# Substitutions in a minibinder against a CheX-like protein

The target is a chemotaxis phosphatase CheX-like domain-containing protein from a Phycisphaerales bacterium.

Target sequence: MKPIDADTLSQMTISMLERTAMVLAEPAPPDATLPSPSHFARIVYSGPSSGSITLAASEGFLRELASSLLGVEPTEVTIESHGHDALREMANIVGGSVLLALAGDQCEYSLGLPALIPAADATSNPTSAHAECAVSTESGLLRVQWKDTPKAKAA

Starting binder: QIEEEMELLDELLNQLVEKQQGRLDSAGISDDEIDDAKENASANFLRILLAQERSKEDGEEGSLLRALRRFIKRVKKFFGRKIRRRNRRLERRQ

A model of the two together, with the target as the first chain:
């Protein structure tokens, strides 16, 4: 039950990008901002606690990611199809890595399906345990936010 | 057909590493790190090939060779970036 801090989330994200997609990322500067337009995906989990992982990516990052994960030429990448598919897949990968860190071998968590979300939903303020990181490549930027939401008490 | 493409990938990965060996050595990248990178690359390519087979739209013989050629370019770029990242780390320690 170790907490996931920003450095841990960053290292998990960098490791998954390298291992699953051959994308070499580094921690981004603390004040890095996503260029517009950017795209968002979220995956939720439930179990002993509930929470979510939200990914936010620049279009340059998505072209690199989609090319690597799906085998599509960067010039043939369409953001609304290949980019969104790749972002959802990366949300699933990072979400699984987070659950493994939370539960280890005794995973009582259930991971939902990743979904694209509007930017407005992605920028809501946290009210519980959180971590956030940014990572960059030569092609763009990815931000990752983890939130753990306390369970509501039954009435 | 997938087995033939994976065998060709293995040959091309070995050739790529051979050509880059001096740069890899100078950057301090170990043989274990190189072997891990080759293994990860093979797993990634296999995933791409299996996804293409499931689509039922992979009916052209040349499409697998095009996929292999594109993938080798990405592996070459990956090694180049790995070398540059290690060299930047060495410079920071001085």
């Amino acid at each position: 039950m170790k907490p996931i801090d920003a450095d841990t989330l960053s290292q998990m994200t960098i490791s998954m990008l390298e291992r699953t997609a051959m994308v070499l990322a580094e921690p981004a500067p603390p004040d890095a901002t996503l260029p517009s337009p950017s795209h968002f995906a979220r995956i939720v989990y439930s179990g002993p606690s509930s929470g979510s992982i939200t990914l936010a990516a620049s279009e340059g990052f998505l072209r690199e990611l989609a090319s690597s994960l799906l085998g599509v030429e960067p010039t043939e990448v369409t953001i609304e199809s290949h980019g969104h598919d790749a972002l959802r897949e990366m949300a699933n990968i990072v979400g699984g890595s987070v659950l493994l860190a939370l539960a280890g071998d005794q995973c009582e968590y259930s991971l939902g399906l990743p979904a694209l979300i509007p930017a407005a939903d992605a920028t809501s303020n946290p009210t519980s345990a959180h971590a956030e990181c940014a990572v960059s490549t030569e092609s763009g930027l990815l931000r990752v936010q983890w939130k753990d939401t306390p369970k509501a008490k039954a009435a | 057909q997938i087995e033939e493409e994976m065998e060709l990938l293995d040959e091309l990965l070995n050739q790529l590493v051979e050509k880059q060996q001096g740069r890899l050595d100078s950057a301090g990248i170990s043989d274990d790190e190189i072997d891990d990178a080759k293994e990860n690359a093979s797993a990634n390519f296999l995933r791409i090939l299996l996804a293409q087979e499931r689509s039922k739209e992979d009916g052209e013989e040349g499409s697998l060779l095009r996929a292999l050629r594109r993938f080798i370019k990405r592996v070459k770029k990956f090694f180049g970036r790995k070398i540059r990242r290690r060299n930047r780390r060495l410079e920071r320690r001085q």

Every structure and binding effect described here comes from computation, not experiment.

## Trial 1: I48L and F78I

Q: Binder I48 (helix 2) touches target G71; F78 (helix 3) covers target E18, M22 and L24. Would I48L with F78I be expected to raise or lower binding?

A: Lower it, most likely. L48 only grazes target S68 through G71, and I78 loses target E18. Either could be responsible.

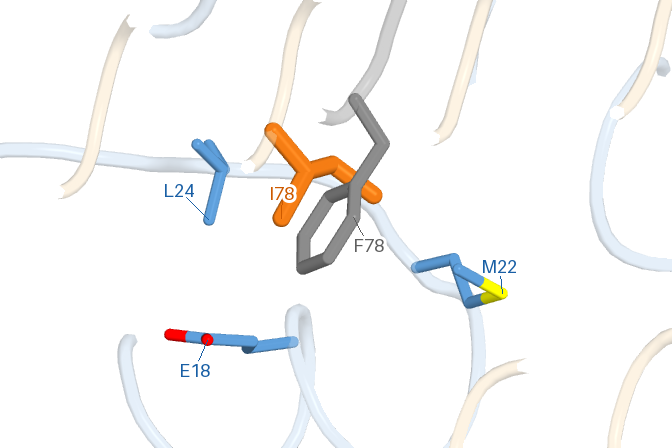
F78I beside target E18, M22 and L24, with the old side chain gray, the new orange and target residues blue. These views use one predicted model apiece and draw its polar contacts as dashes; some don't hold up in repeat predictions, and the text doesn't count them.

## Trial 2: F71S

Q: Binder F71 (helix 3) rests against target M22. Could you tell me whether F71S improves affinity?

A: No, predicted affinity drops. Serine makes no lasting contact and the binder shifts, suggesting that this position needs nonpolar bulk.

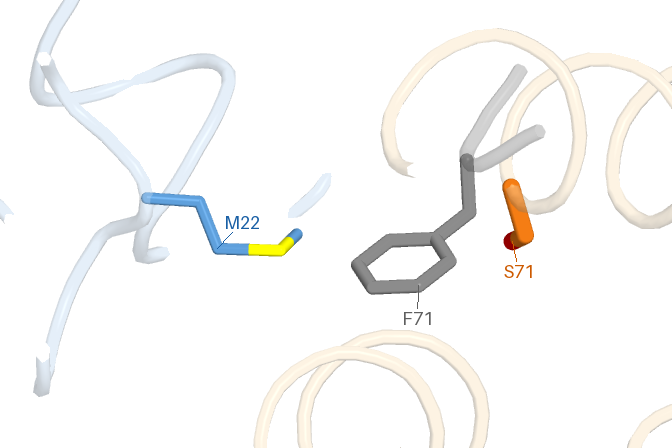
F71S beside target M22.

## Trial 3: N44H and R81Q

Q: Binder N44 (helix 2) touches target T20; R81 (helix 3) salt-bridges target E64 and touches E138. Is the N44H, R81Q variant a stronger binder?

A: Yes, it is modelled as stronger, and both substitutions stay. H44 meets target A21 and hydrogen-bonds to the S68 and L69 backbone, while Q81 merely brushes target L24. Histidine's contacts may outweigh the lost salt bridge.

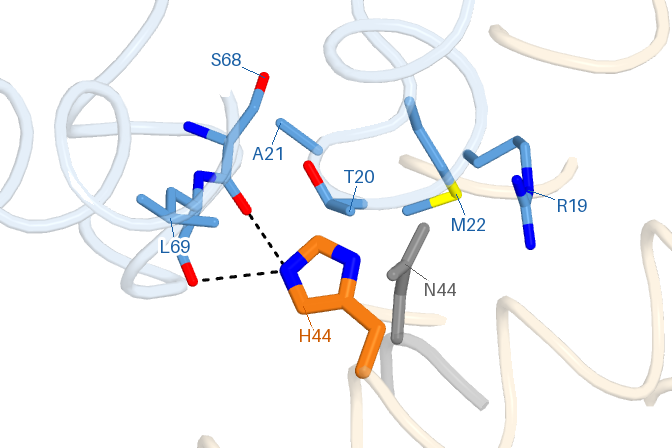
N44H among target T20, A21, S68 and L69.

## Trial 4: H44Q and F78K

Q: Binder H44 holds target A21, S68 and L69; F78 covers target E18, M22 and L24. With H44Q and F78K, would binding get stronger?

A: No, it is predicted to weaken sharply, leaving no reliable placement for the binder. Lysine's charge plausibly suits methionine and leucine poorly, though glutamine may contribute.

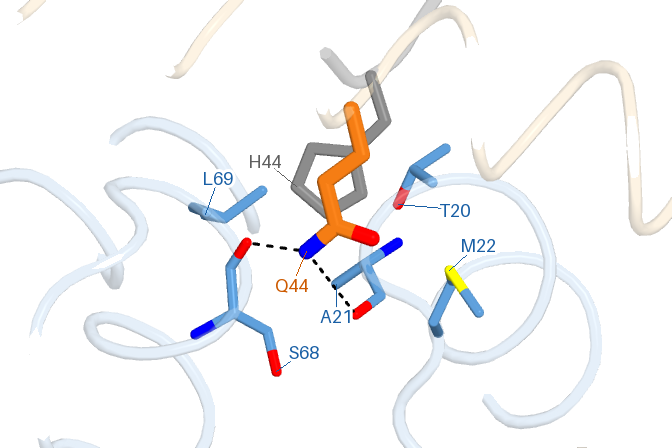
H44Q near target A21, S68 and L69.

## Trial 5: N40D and F71L

Q: Binder N40 (helix 2) touches target R19, and F71 touches target M22. Does N40D with F71L compromise recognition?

A: Yes, predicted recognition suffers severely, and the docking becomes uncertain. Aspartate looks like a natural partner for arginine, so losing the ring may matter more, but the pair cannot be separated.

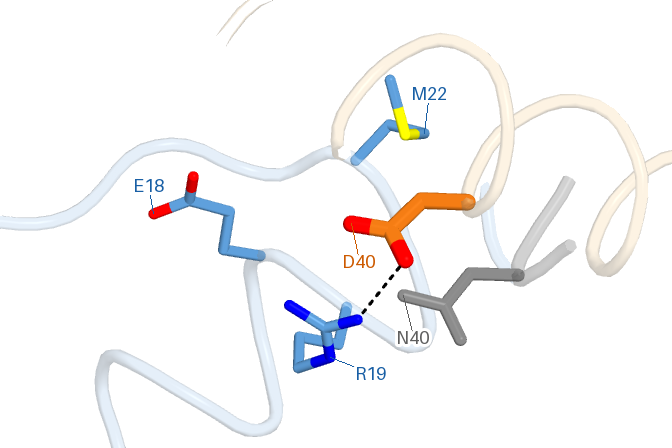
N40D near target R19.

## Trial 6: H44L, R74M, V75M and F78K

Q: Binder H44 holds target A21, S68 and L69. On helix 3, R74 hydrogen-bonds to target S67 and V72, while V75 and F78 share target M22. Would H44L, R74M, V75M and F78K be expected to raise or lower binding?

A: Lower it greatly, with no dependable complex predicted. Methionine cannot reproduce arginine's hydrogen bonds, and lysine again replaces a ring, but no single substitution can be blamed.

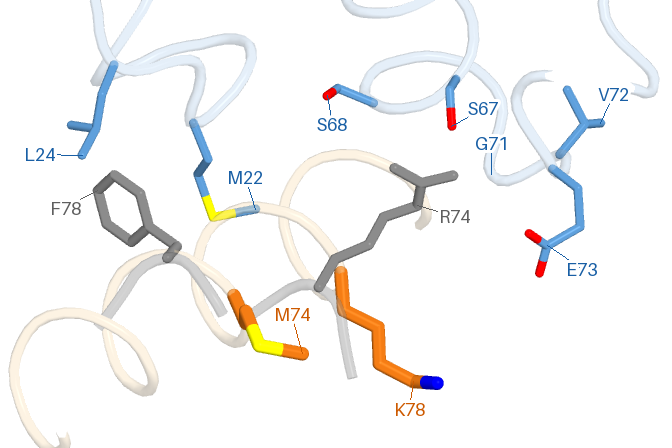
R74M and F78K near target M22, L24, S67 and V72.

## Trial 7: R70A and F78L

Q: Binder R70 (helix 3) salt-bridges target E73 and hydrogen-bonds to the G71 backbone; F78 covers target E18, M22 and L24. Do R70A and F78L improve affinity?

A: No, computed affinity falls. A70 loses touch with the target, and L78 no longer reaches E18. New salt bridges from binder R84 and R88 to target E138 and E26 apparently fail to compensate.

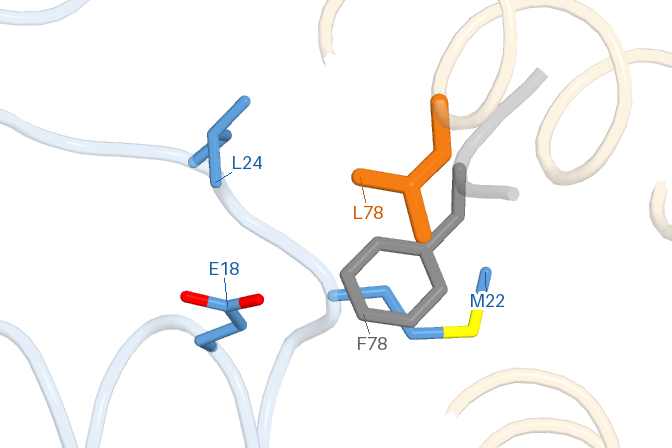
F78L beside target E18, M22 and L24.

## Trial 8: I48T and R70H

Q: Binder I48 lies against target L70 and G71, and R70 pairs with target E73. Is the I48T, R70H variant stronger than the best design so far?

A: No, it is predicted to be weaker. T48 just skims target L69, H70 hydrogen-bonds to the target S67 backbone, and the binder repositions. Binder K73 takes over the salt bridge, so lost nonpolar packing may be part of the cost.

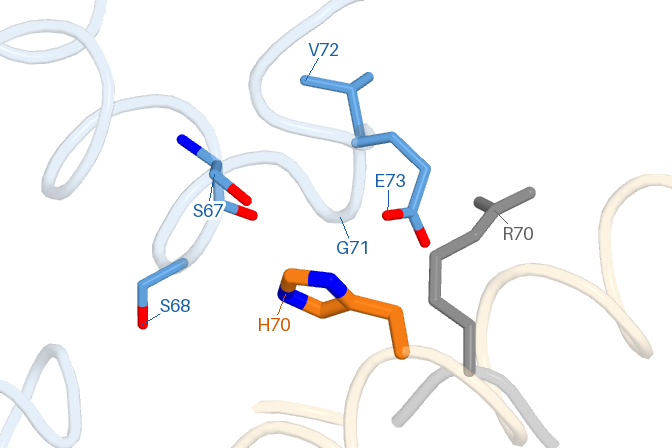
R70H near target S67, G71 and E73.

## Trial 9: I48V and R74A

Q: Binder I48 touches target L70 and G71; R74 hydrogen-bonds to target S67 and V72. If the binder carried I48V and R74A, would binding strengthen?

A: No, it is expected to weaken drastically, and no trustworthy arrangement emerges. Valine trims only one carbon, whereas alanine removes all of arginine's side-chain hydrogen bonding, making R74A the likelier cause.

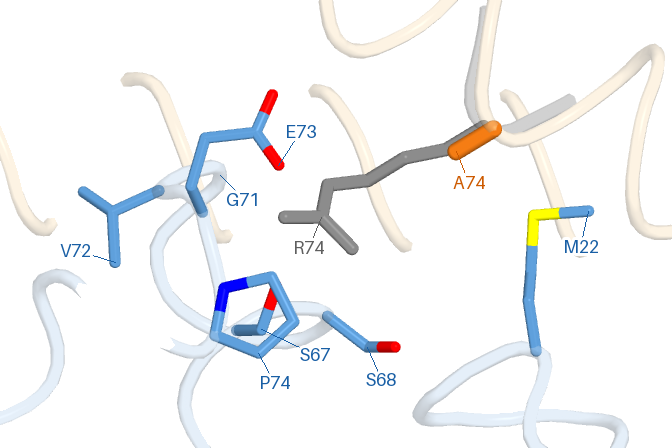
R74A near target S67 and V72.

## Trial 10: V75A and F78L

Q: Binder V75 and F78 both contact target M22. Does V75A with F78L compromise recognition?

A: Yes, heavily in the model, which cannot place the binder with confidence. Shrinking both side chains probably leaves too little nonpolar surface against the methionine.

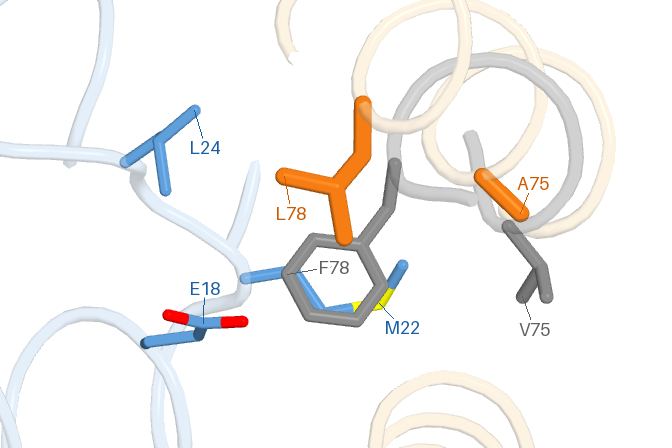
V75A and F78L near target E18, M22 and L24.

## Trial 11: G59V

Q: Binder G59 sits in a loop, without lasting target contact. Would G59V be expected to raise or lower binding?

A: Neither; binding would likely stay about the same, and glycine is retained. Valine also makes no steady contact, which probably explains this, although binder R70 and R74 lose hydrogen bonds to the target backbone.

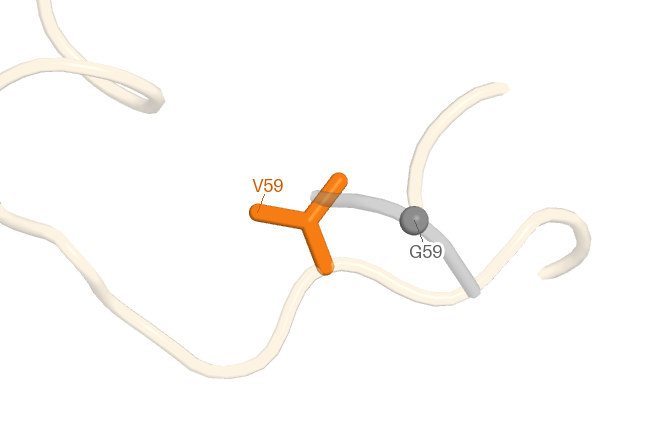
G59V, with the old binder laid onto the new pose and no target residue close enough to draw.

## Trial 12: A51H

Q: Binder A51 (helix 2) has no steady partner on the target. Can you tell me whether A51H improves affinity?

A: Yes, predicted affinity improves, and histidine is kept. H51 leans on target L70, and binder H44 gains contact with target M22. The larger side chain seems to reach surface that alanine cannot.

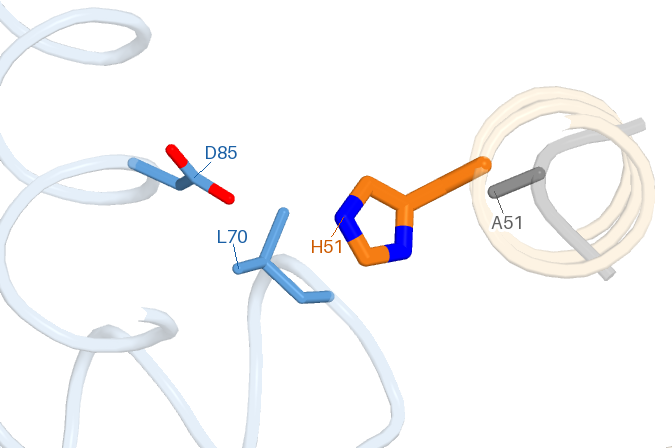
A51H near target L70 and D85.

## Trial 13: R47I, H51Q, R54K and F71A

Q: On binder helix 2, R47 hydrogen-bonds to the target T20 backbone, H51 touches target L70, and R54 has no steady partner. Binder F71 meets target M22. Do R47I, H51Q, R54K and F71A make a stronger binder?

A: No, a far weaker one is predicted, without a credible docking. The result echoes the earlier losses of F71, though the other substitutions may share the blame.

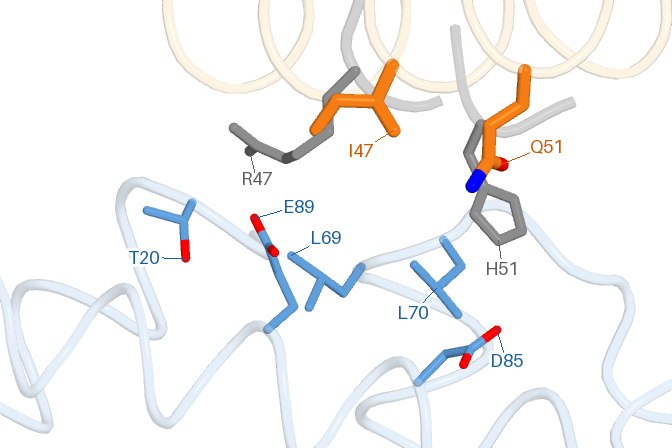
R47I and H51Q near target T20, L70 and E89, with the variant laid onto the earlier design's pose.

## Trial 14: I48F, R54S, R74Y and F78K

Q: Binder I48 touches target L70 and G71, R54 has no lasting contact, R74 hydrogen-bonds to target S67 and S68, and F78 covers target E18, M22 and L24. With I48F, R54S, R74Y and F78K, would binding get stronger?

A: No, modelled binding falls steeply, and the binder's position is unresolved. Disturbing both the polar contacts at 74 and the nonpolar packing at 78 is a plausible reason.

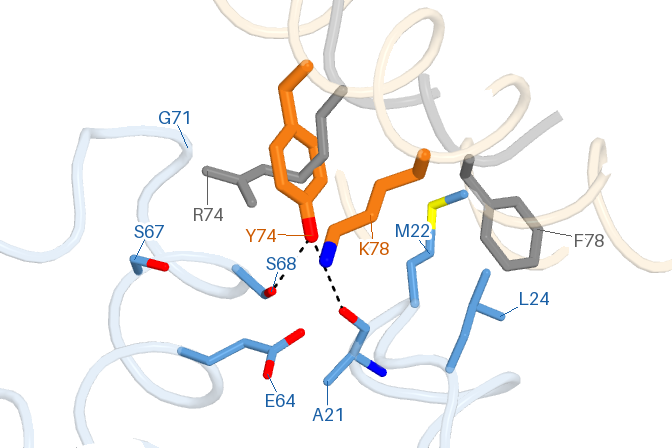
R74Y and F78K near target M22, L24, S67 and S68.

## Trial 15: E11A and H44L

Q: Binder E11 (helix 1) makes no steady contact; H44 touches target T20, A21 and M22 and hydrogen-bonds to the T20, S68 and L69 backbone. Does E11A with H44L compromise recognition?

A: No, predicted recognition improves, and both are carried forward. A11 remains unengaged, L44 nestles against target A21, M22 and L69, and binder R47 trades target T20 for a salt bridge with E89. Leucine probably suits these nonpolar neighbours, so trial 6 may have suffered from its other substitutions.

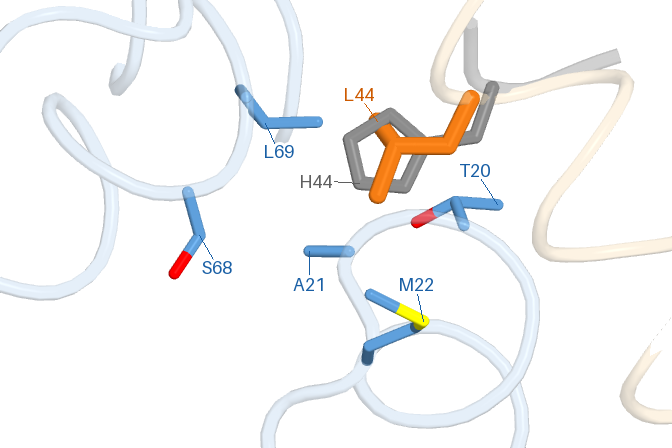
H44L among target A21, M22 and L69.

## Trial 16: A37S, V75M, R85L and E91A

Q: Binder A37 (helix 2) and E91 (helix 3) lack steady contacts, V75 touches target M22, and R85 (helix 3) grazes target E18 and L24 through E26. Would A37S, V75M, R85L and E91A be expected to raise or lower binding?

A: Raise it, most likely, and all are kept. S37 brushes target E18 and M22, M75 holds M22, L85 rests on target E26, and A91 stays unengaged. Binder R88 gains a salt bridge to target E26, while F71 leaves M22. Better packing may help, but no substitution is isolated.

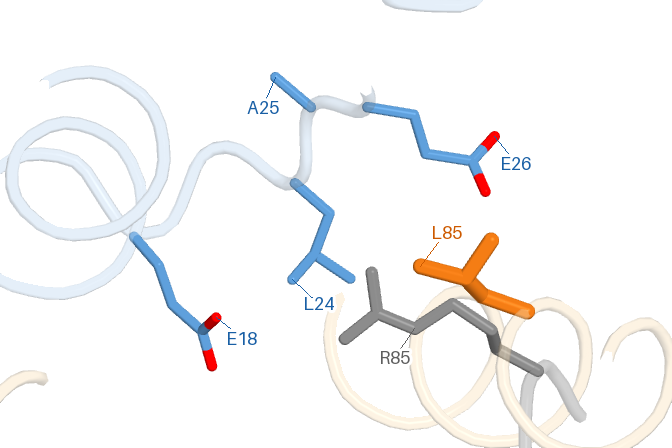
R85L near target E18, L24, A25 and E26.

## The best design

Trial 16 gives the best design, predicted to bind far better than the start, with a confidently modelled interface. It carries E11A, A37S, N44L, A51H, V75M, R81Q, R85L and E91A.

Final binder: QIEEEMELLDALLNQLVEKQQGRLDSAGISDDEIDDSKENASALFLRILLHQERSKEDGEEGSLLRALRRFIKRMKKFFGQKIRLRNRRLARRQ

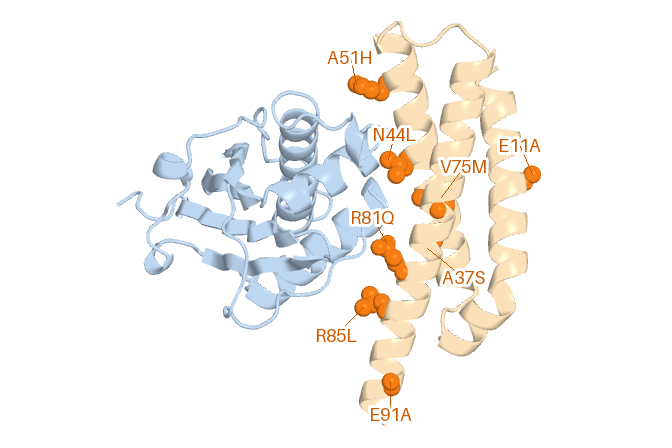
The whole final complex, target pale blue and binder pale orange, with side chains that differ from the start as orange spheres.

## What this target wants

The predictions favor nonpolar side chains around target M22: binder L44, M75 and the aromatic F78. Nearby, binder N40 and I48 touch target R19 and G71. F71 and H51 are supported by single substitutions, although neither is a steady contact in the final model.

Around this core, the models favor arginine at binder position 74, hydrogen-bonding to the target S68 backbone, and positive charges facing target glutamates: binder R47 with E89, R70 with E73, K82 with E18 and R88 with E26.

The predictions discourage shrinking F71, replacing I48, R70 or R74, and making position 78 smaller or charged. Apart from F71S, those warnings rest on combined substitutions, so each is an inference.